Minibinder design against a bacterial esterase

The target is a bacterial esterase, possibly a single domain of it. Its site consists of a strand running from threonine through alanine, valine, histidine, cysteine and isoleucine to tyrosine, together with a neighbouring helix and nearby loops.

Target sequence: MTAYHHLVQYYETDRMGITHHSNYIRWMEEARVHFLAEIGWPYDKLEEAGIISPVTAVHCIYLATSTFADTISISVEVEKVKAARLTLSYQMINQKGKTVCQAQSEHSFLTLENRFVNLKKNFPDFYDKLAALSQ

Starting binder, 70 residues: GPDEPGRYTLDIRFEPSRDDNGDLVIHVEITVRDLKDGSSVTRRQEFTADGSARFRFFPFDFLIAVAASH

Here is the predicted structure of the unmutated complex.
Amino acid sequence: MTAYHHLVQYYETDRMGITHHSNYIRWMEEARVHFLAEIGWPYDKLEEAGIISPVTAVHCIYLATSTFADTISISVEVEKVKAARLTLSYQMINQKGKTVCQAQSEHSFLTLENRFVNLKKNFPDFYDKLAALSQ
Amino acid sequence: GPDEPGRYTLDIRFEPSRDDNGDLVIHVEITVRDLKDGSSVTRRQEFTADGSARFRFFPFDFLIAVAASH
């Protein structure tokens, strides 16, 4: 899987030039969109198949700051997939190879009618793809 | 190095439930932990999922609440 690259913008920084912590969560979403597209299951394909995947938890460890014009490389991995739950992990590294953030997100799966989905049973091709990437 | 910004963790949980009318309520719990001394602060907030409620408030509505909490 290829890393997602984000160039830090002035509007993402505070008066001291430090990236506000909320932007790392926005970058997680961008990297997740990139990751799902790269594995052949972009969000629009999932919706056409009749599923959506809301975020149920986010965990971030902020290890170093970033600032305007830093390039942040974000790698996404499948940490765990279960029948009805997905955990993704994120490694965020600046242009100097320093880790600025390590994060995780947890996801459930719903039908377009907001009913819980057993991914393994109802969408086995997607489940199998995720399971193959976790190990 | 002296005076490096502190390291901290942010944990956010979204827990659905139903109110007395059977309408969806999303409980959001945000915990910030300072890794230097292990101290933490937790904030809780509820969002109702009426006909106009959005389950995708995370990218926008959630981050506004987190920014206000510092």

The binder's first strand pairs with target T56 to Y62 through backbone hydrogen bonds, and its helix meets target S22, I25 and R26. All structures and binding changes here are a computational model's predictions, not observations. Each candidate is made from and compared with the reference, the leading design so far. Edits always name binder positions.

1. R7P changes a loop residue grazing target Y62, and I64V a helix residue with no lasting contact. The candidate ranks higher and becomes the reference. P7 brushes target Y62 and L63, V64 brushes target R26, and the binder moves, bringing its F60 against target E29. Proline may stiffen the approach to the strand, though neither edit is tested alone.

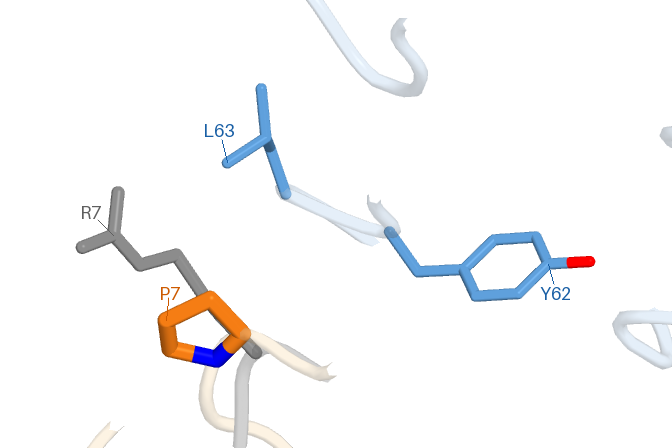
R7P near target Y62 and L63, with the old side chain gray, the new one orange and target residues blue. Dashes in these pictures mark polar contacts in a single prediction; the discussion ignores those that don't recur across predictions.

2. F14L alters a strand residue lying on target V55 and T56, while F60H alters a helix residue against target R26 and E29. The pair is predicted to diminish binding. In a shifted pose, L14 keeps its backbone bond and contact with target T56 but loses V55, and H60 only skims target R26. The smaller, more polar ring may cover the target helix less well.

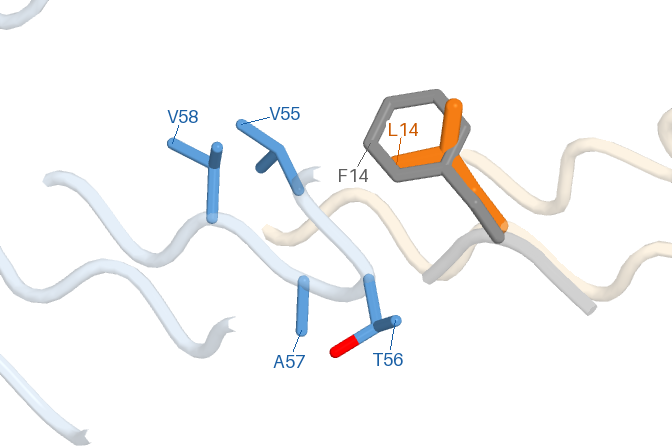
F14L beside target V55, T56, A57 and V58.

3. F58I replaces a loop residue just reaching target P54, and F60W enlarges the ring against target R26 and E29. The ranking hardly changes. The binder resettles with I58 and L10 on target I25, and W60 on target S22, N23 and R26. Contacts seem to be traded rather than improved.

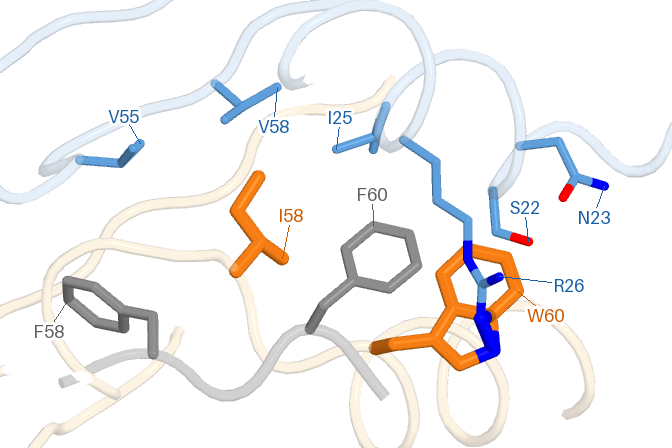
F60W and F58I near target S22, N23, I25 and R26, with the old binder overlaid on the new pose.

4. I12W changes a strand residue backbone-bonded to target V58, and F60K removes the ring from target R26 and E29. A large predicted loss follows. The model cannot place the binder reliably, so new contacts are unknown. Tryptophan may crowd the strand pairing, or lysine may sit poorly beside the target's positive arginine.

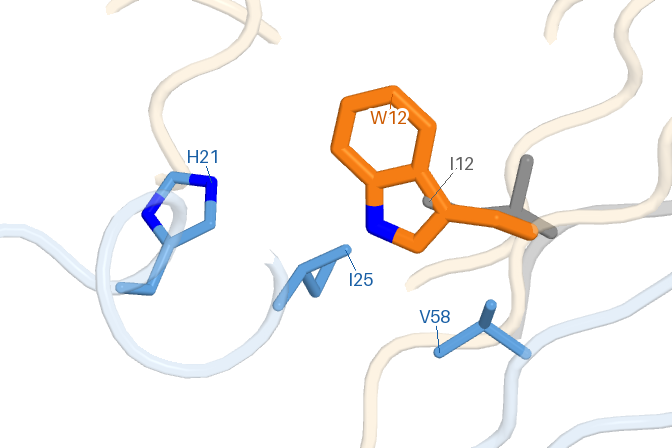
I12W near target H21, I25 and V58.

5. L10Y replaces a strand leucine that is backbone-bonded to target C60 and touches Y62. F60Y adds a hydroxyl to the ring on target R26 and E29. By the model, this candidate is far less likely to bind. No dependable complex emerges; one possibility is that tyrosine is too bulky and polar for position 10.

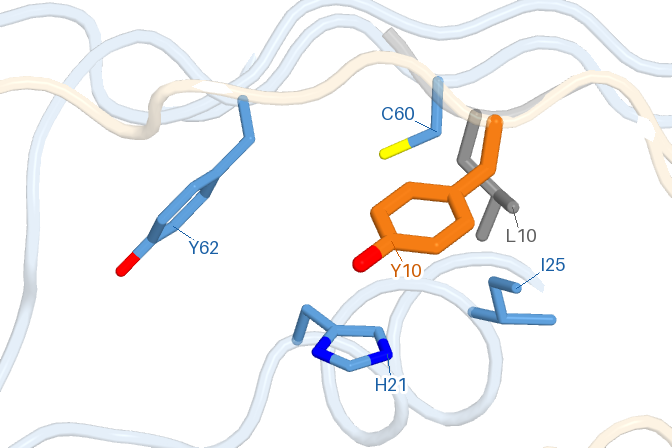
L10Y near target H21, I25, C60 and Y62.

6. L10F changes the same leucine beside target Y62, and F57H a loop residue resting on target P54 and L110. The candidate ranks lower. F10 keeps the backbone bond and touches target H21, I25 and Y62, H57 moves to target Y43, and binder R56 forms a salt bridge with target E47. Losing the hydrophobic loop contact, or accommodating a ring at 10, may outweigh these additions.

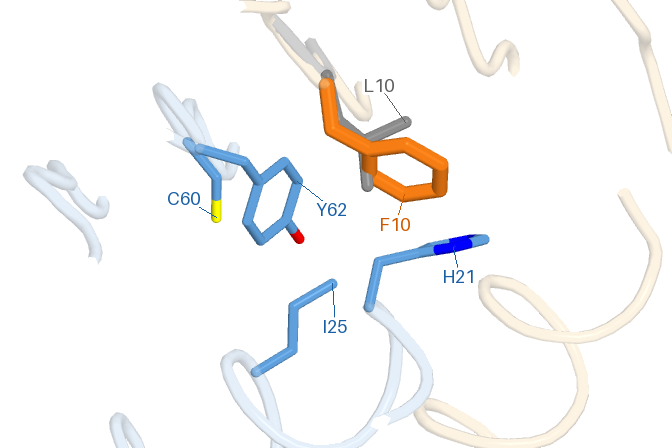
L10F among target H21, I25, C60 and Y62.

7. L10G removes the side chain touching target Y62, and V64I restores the starting residue where valine brushes target R26. The edits are predicted to destabilize the complex severely, and no trustworthy pose results. Glycine is the likelier cause, since it offers no hydrophobic surface and favors strands poorly.

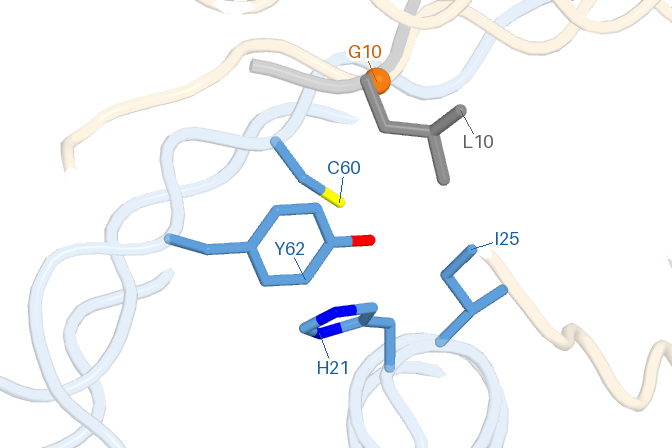
L10G near target H21, I25, C60 and Y62.

8. F55L and A67E change loop residues that have no persistent target contact. The result is a predicted loss. Neither new residue engages the target, but the binder shifts, and its F60 exchanges target E29 for H21. Contacts at the edited positions do not explain the outcome.

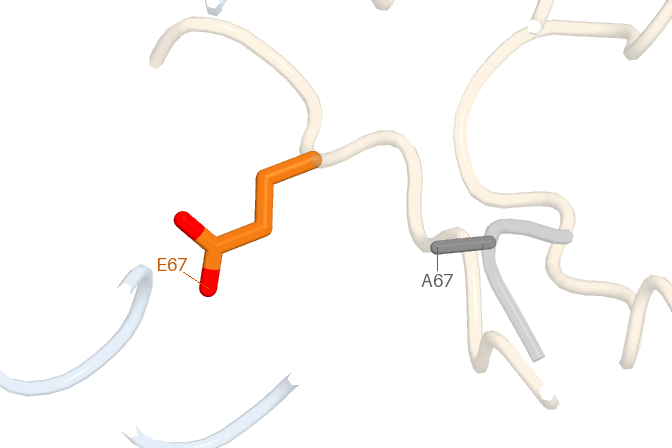
A67E, with the old binder overlaid on the new pose and no target residue close enough to draw.

9. L10I changes the leucine by target C60 and Y62, and D11S its strand neighbour, which touches and hydrogen-bonds to target H59. Predicted binding is about the same. I10 keeps the backbone bond and meets target H21 and Y62, and S11 retains a hydrogen bond to target H59. Binder T9 loses target H59, and binder F60 loses target E29. Preserving a hydrophobic side chain at 10 and a polar one at 11 appears sufficient.

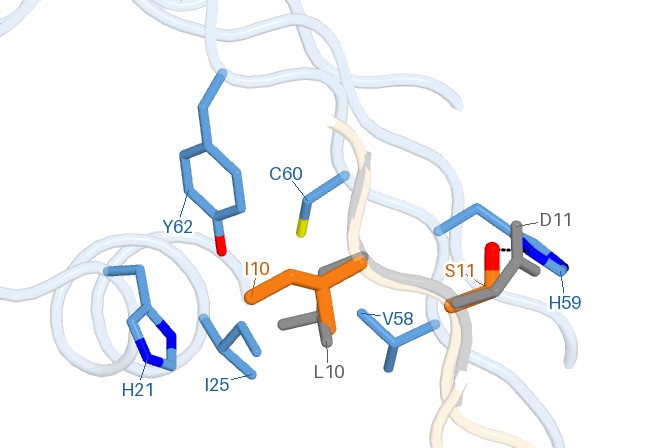
L10I and D11S beside target H21, H59, C60 and Y62.

10. L10M again replaces the leucine on target Y62, while F58W enlarges the loop residue grazing target P54. The candidate ranks level with the reference. The binder moves, M10 meets target H21 and stays backbone-bonded to C60, and W58 just reaches target E29. Flexible, nonpolar methionine seems an adequate substitute for leucine.

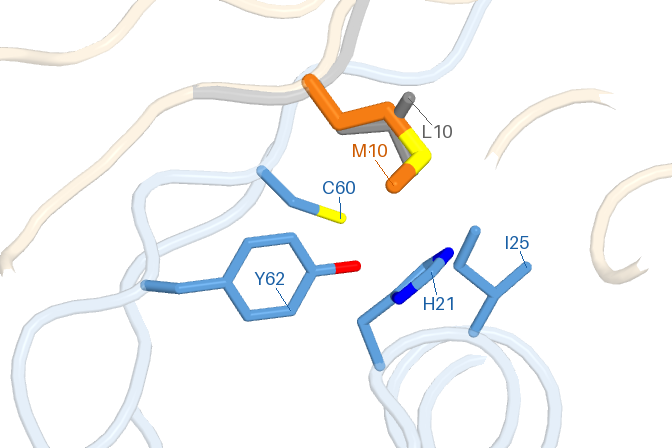
L10M near target H21, I25, C60 and Y62.

11. P7Y and L35Y change loop residues in light contact with the target, the first at Y62 and L63, the second at I61. The predicted loss is large, and the binder's position becomes uncertain. The rings may crowd this end of the site or disturb the binder's loops.

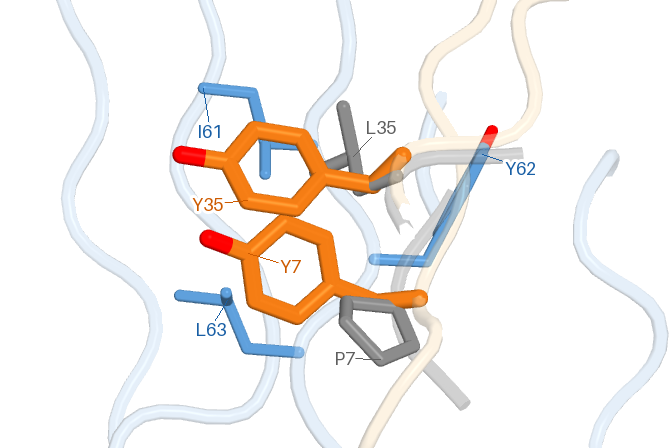
P7Y and L35Y near target I61, Y62 and L63.

12. E4Q and A68V alter loops near the binder's ends, neither residue holding a target contact. The model sees essentially no change. Q4 skims target H21, and V68 skims target H20 and H21, probably too lightly to matter.

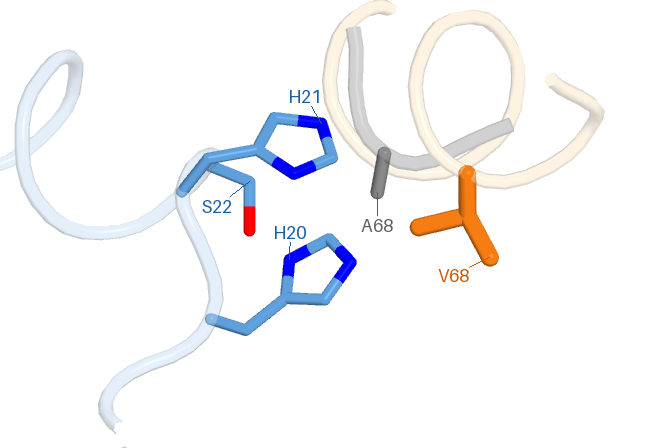
A68V near target H20, H21 and S22.

13. Y8F and I12V change strand residues backbone-bonded to target Y62 and V58, respectively, with Y8 also lying against Y62. F55W changes a loop residue without lasting contact, and F60Y the ring on target R26 and E29. Together they are predicted to stabilize the complex, and the candidate becomes the reference. Both backbone bonds survive a shift in pose. F8 adds target H21, W55 reaches target P54, and Y60 adds target I25 and a hydrogen bond to E29. Binder L24 meets target N114, while binder R13 loses its salt bridge to target E106. Wider ring contacts and a hydroxyl suited to glutamate plausibly help, though credit cannot be divided. With F60Y accepted here, L10Y looks the likelier problem in candidate 5.

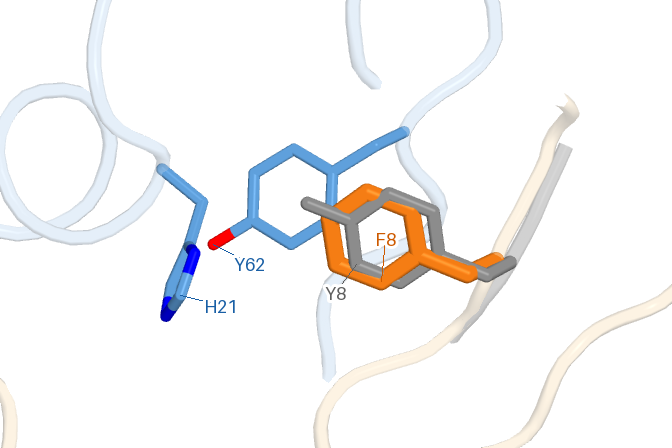
Y8F beside target H21 and Y62.

14. P7R changes the proline grazing target Y62, F8W the ring on target H21 and Y62, F14I the ring on target V55 and T56, and L63T a helix residue on target S22 and I25. The ranking holds steady. W8 and I14 preserve the old contacts, R7 reaches target L63, and T63 loses its hold. As the binder shifts, its R13 regains target E106 and meets A57, while its D11 and L24 lose close contact with target H59 and N114. Gains and losses may cancel.

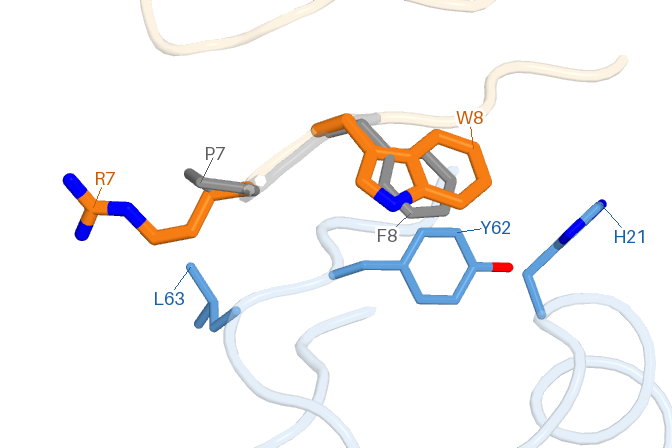
F8W and P7R near target H21, Y62 and L63.

15. L10Y changes the leucine by target C60 and Y62, and L24Y a second-strand residue on target N114. F57L and F58W change loop residues, the former brushing target E29 and V55, the latter resting on target I25 and V58. The candidate ranks far lower, with no credible pose. Tyrosine at 10 is again suspect, although the other edits may contribute.

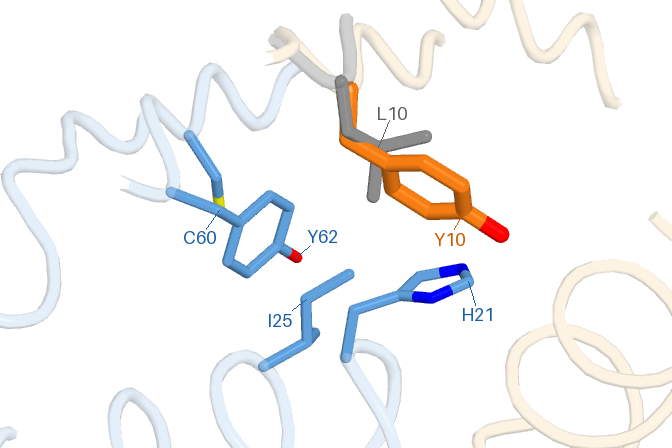
L10Y near target H21, I25, C60 and Y62.

16. F14I replaces the ring on target V55 and T56, and L24F the leucine on target N114. The pair is predicted to boost binding and is carried into the reference. I14 keeps its contact and backbone bond with target T56, and F24 lies against target N114. Binder V12 now touches target V58, and binder L10 trades target Y62 for H21. Branched isoleucine suits a strand, and a flat ring may cover asparagine well. F14I also appears in the neutral candidate 14, so its own share is unclear.

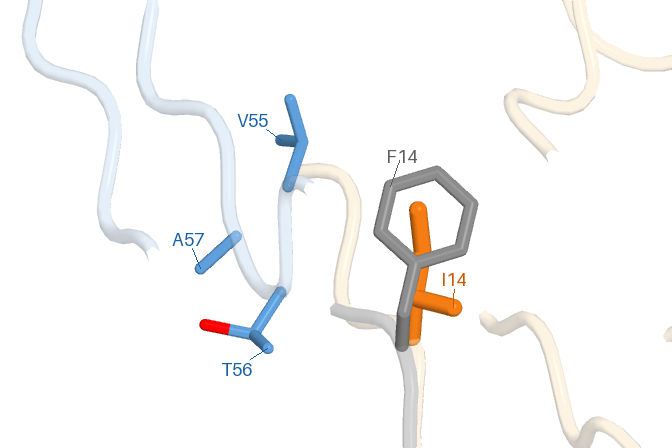
F14I beside target V55, T56 and A57.

17. G51N changes a loop glycine grazing target N114. Y60N replaces the tyrosine that covers target I25 and R26 and hydrogen-bonds to E29. The model finds this candidate less likely to bind. N51 makes no lasting contact, and N60 still bonds to target E29 but leaves I25 and R26. Binder R13 regains target E106, while binder L10, V12 and F58 lose target H21, V58 and V55, respectively. The hydrogen bond probably cannot make up for the ring, though losing glycine may also strain the loop.

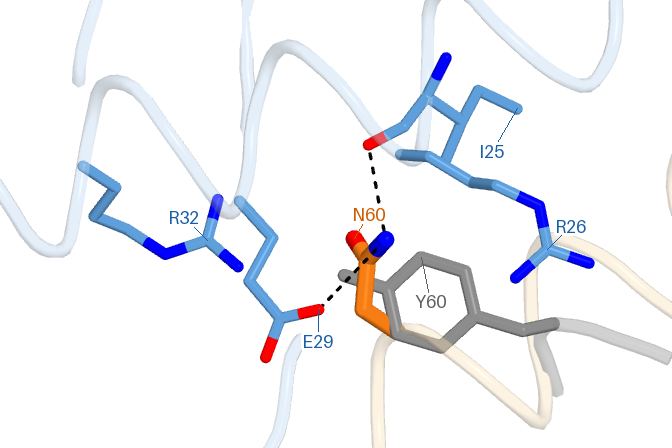
Y60N near target I25, R26, E29 and R32, with the old binder overlaid on the new pose.

18. R18H changes a strand residue brushing target N114, and R54F a loop residue on target L112. Predicted binding stays much as it is. H18 has no stable contact, F54 settles on target P54 and L110, and binder R13 bridges to target E106. One hydrophobic patch seems to substitute for another.

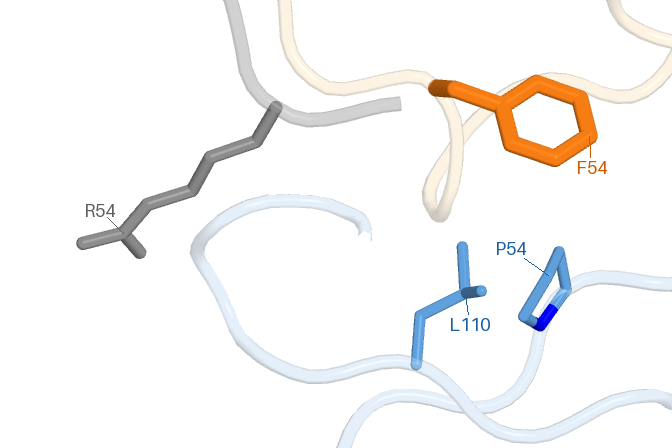
R54F near target P54 and L110, with the old binder overlaid on the new pose.

Candidate 16 is the best design overall, ranking far above the start with a confidently predicted interface. It carries R7P, Y8F, I12V, F14I, L24F, F55W, F60Y and I64V.

Final sequence: GPDEPGPFTLDVRIEPSRDDNGDFVIHVEITVRDLKDGSSVTRRQEFTADGSARWRFFPYDFLVAVAASH

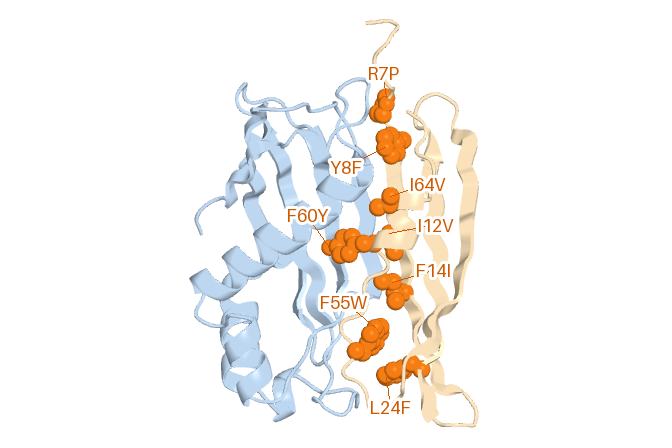
The final complex, with the target pale blue, the binder pale orange and side chains that differ from the start as orange spheres.

The predictions favor a binder strand whose positions 8, 10, 12 and 14 pair with the backbone of target Y62, C60, V58 and T56. They favor an aromatic residue at 8, leucine, isoleucine or methionine at 10, a hydrogen-bonding side chain at 11 for target H59, and branched hydrophobic residues at 12 and 14. Against the target helix, they favor a large ring at binder 60, with tyrosine able to cover target I25 and R26 while bonding to E29. In the best design, binder F58 and L63 add hydrophobic cover over target I25, W55 lies on target P54 and L110, F24 meets target N114, and R56 pairs with target E47.

Because edits come in groups, the cautions are inferences. The predictions disfavor glycine or aromatic rings at binder 10, tryptophan at 12, histidine at 57, histidine, lysine or asparagine at 60, and tyrosines placed together at 7 and 35.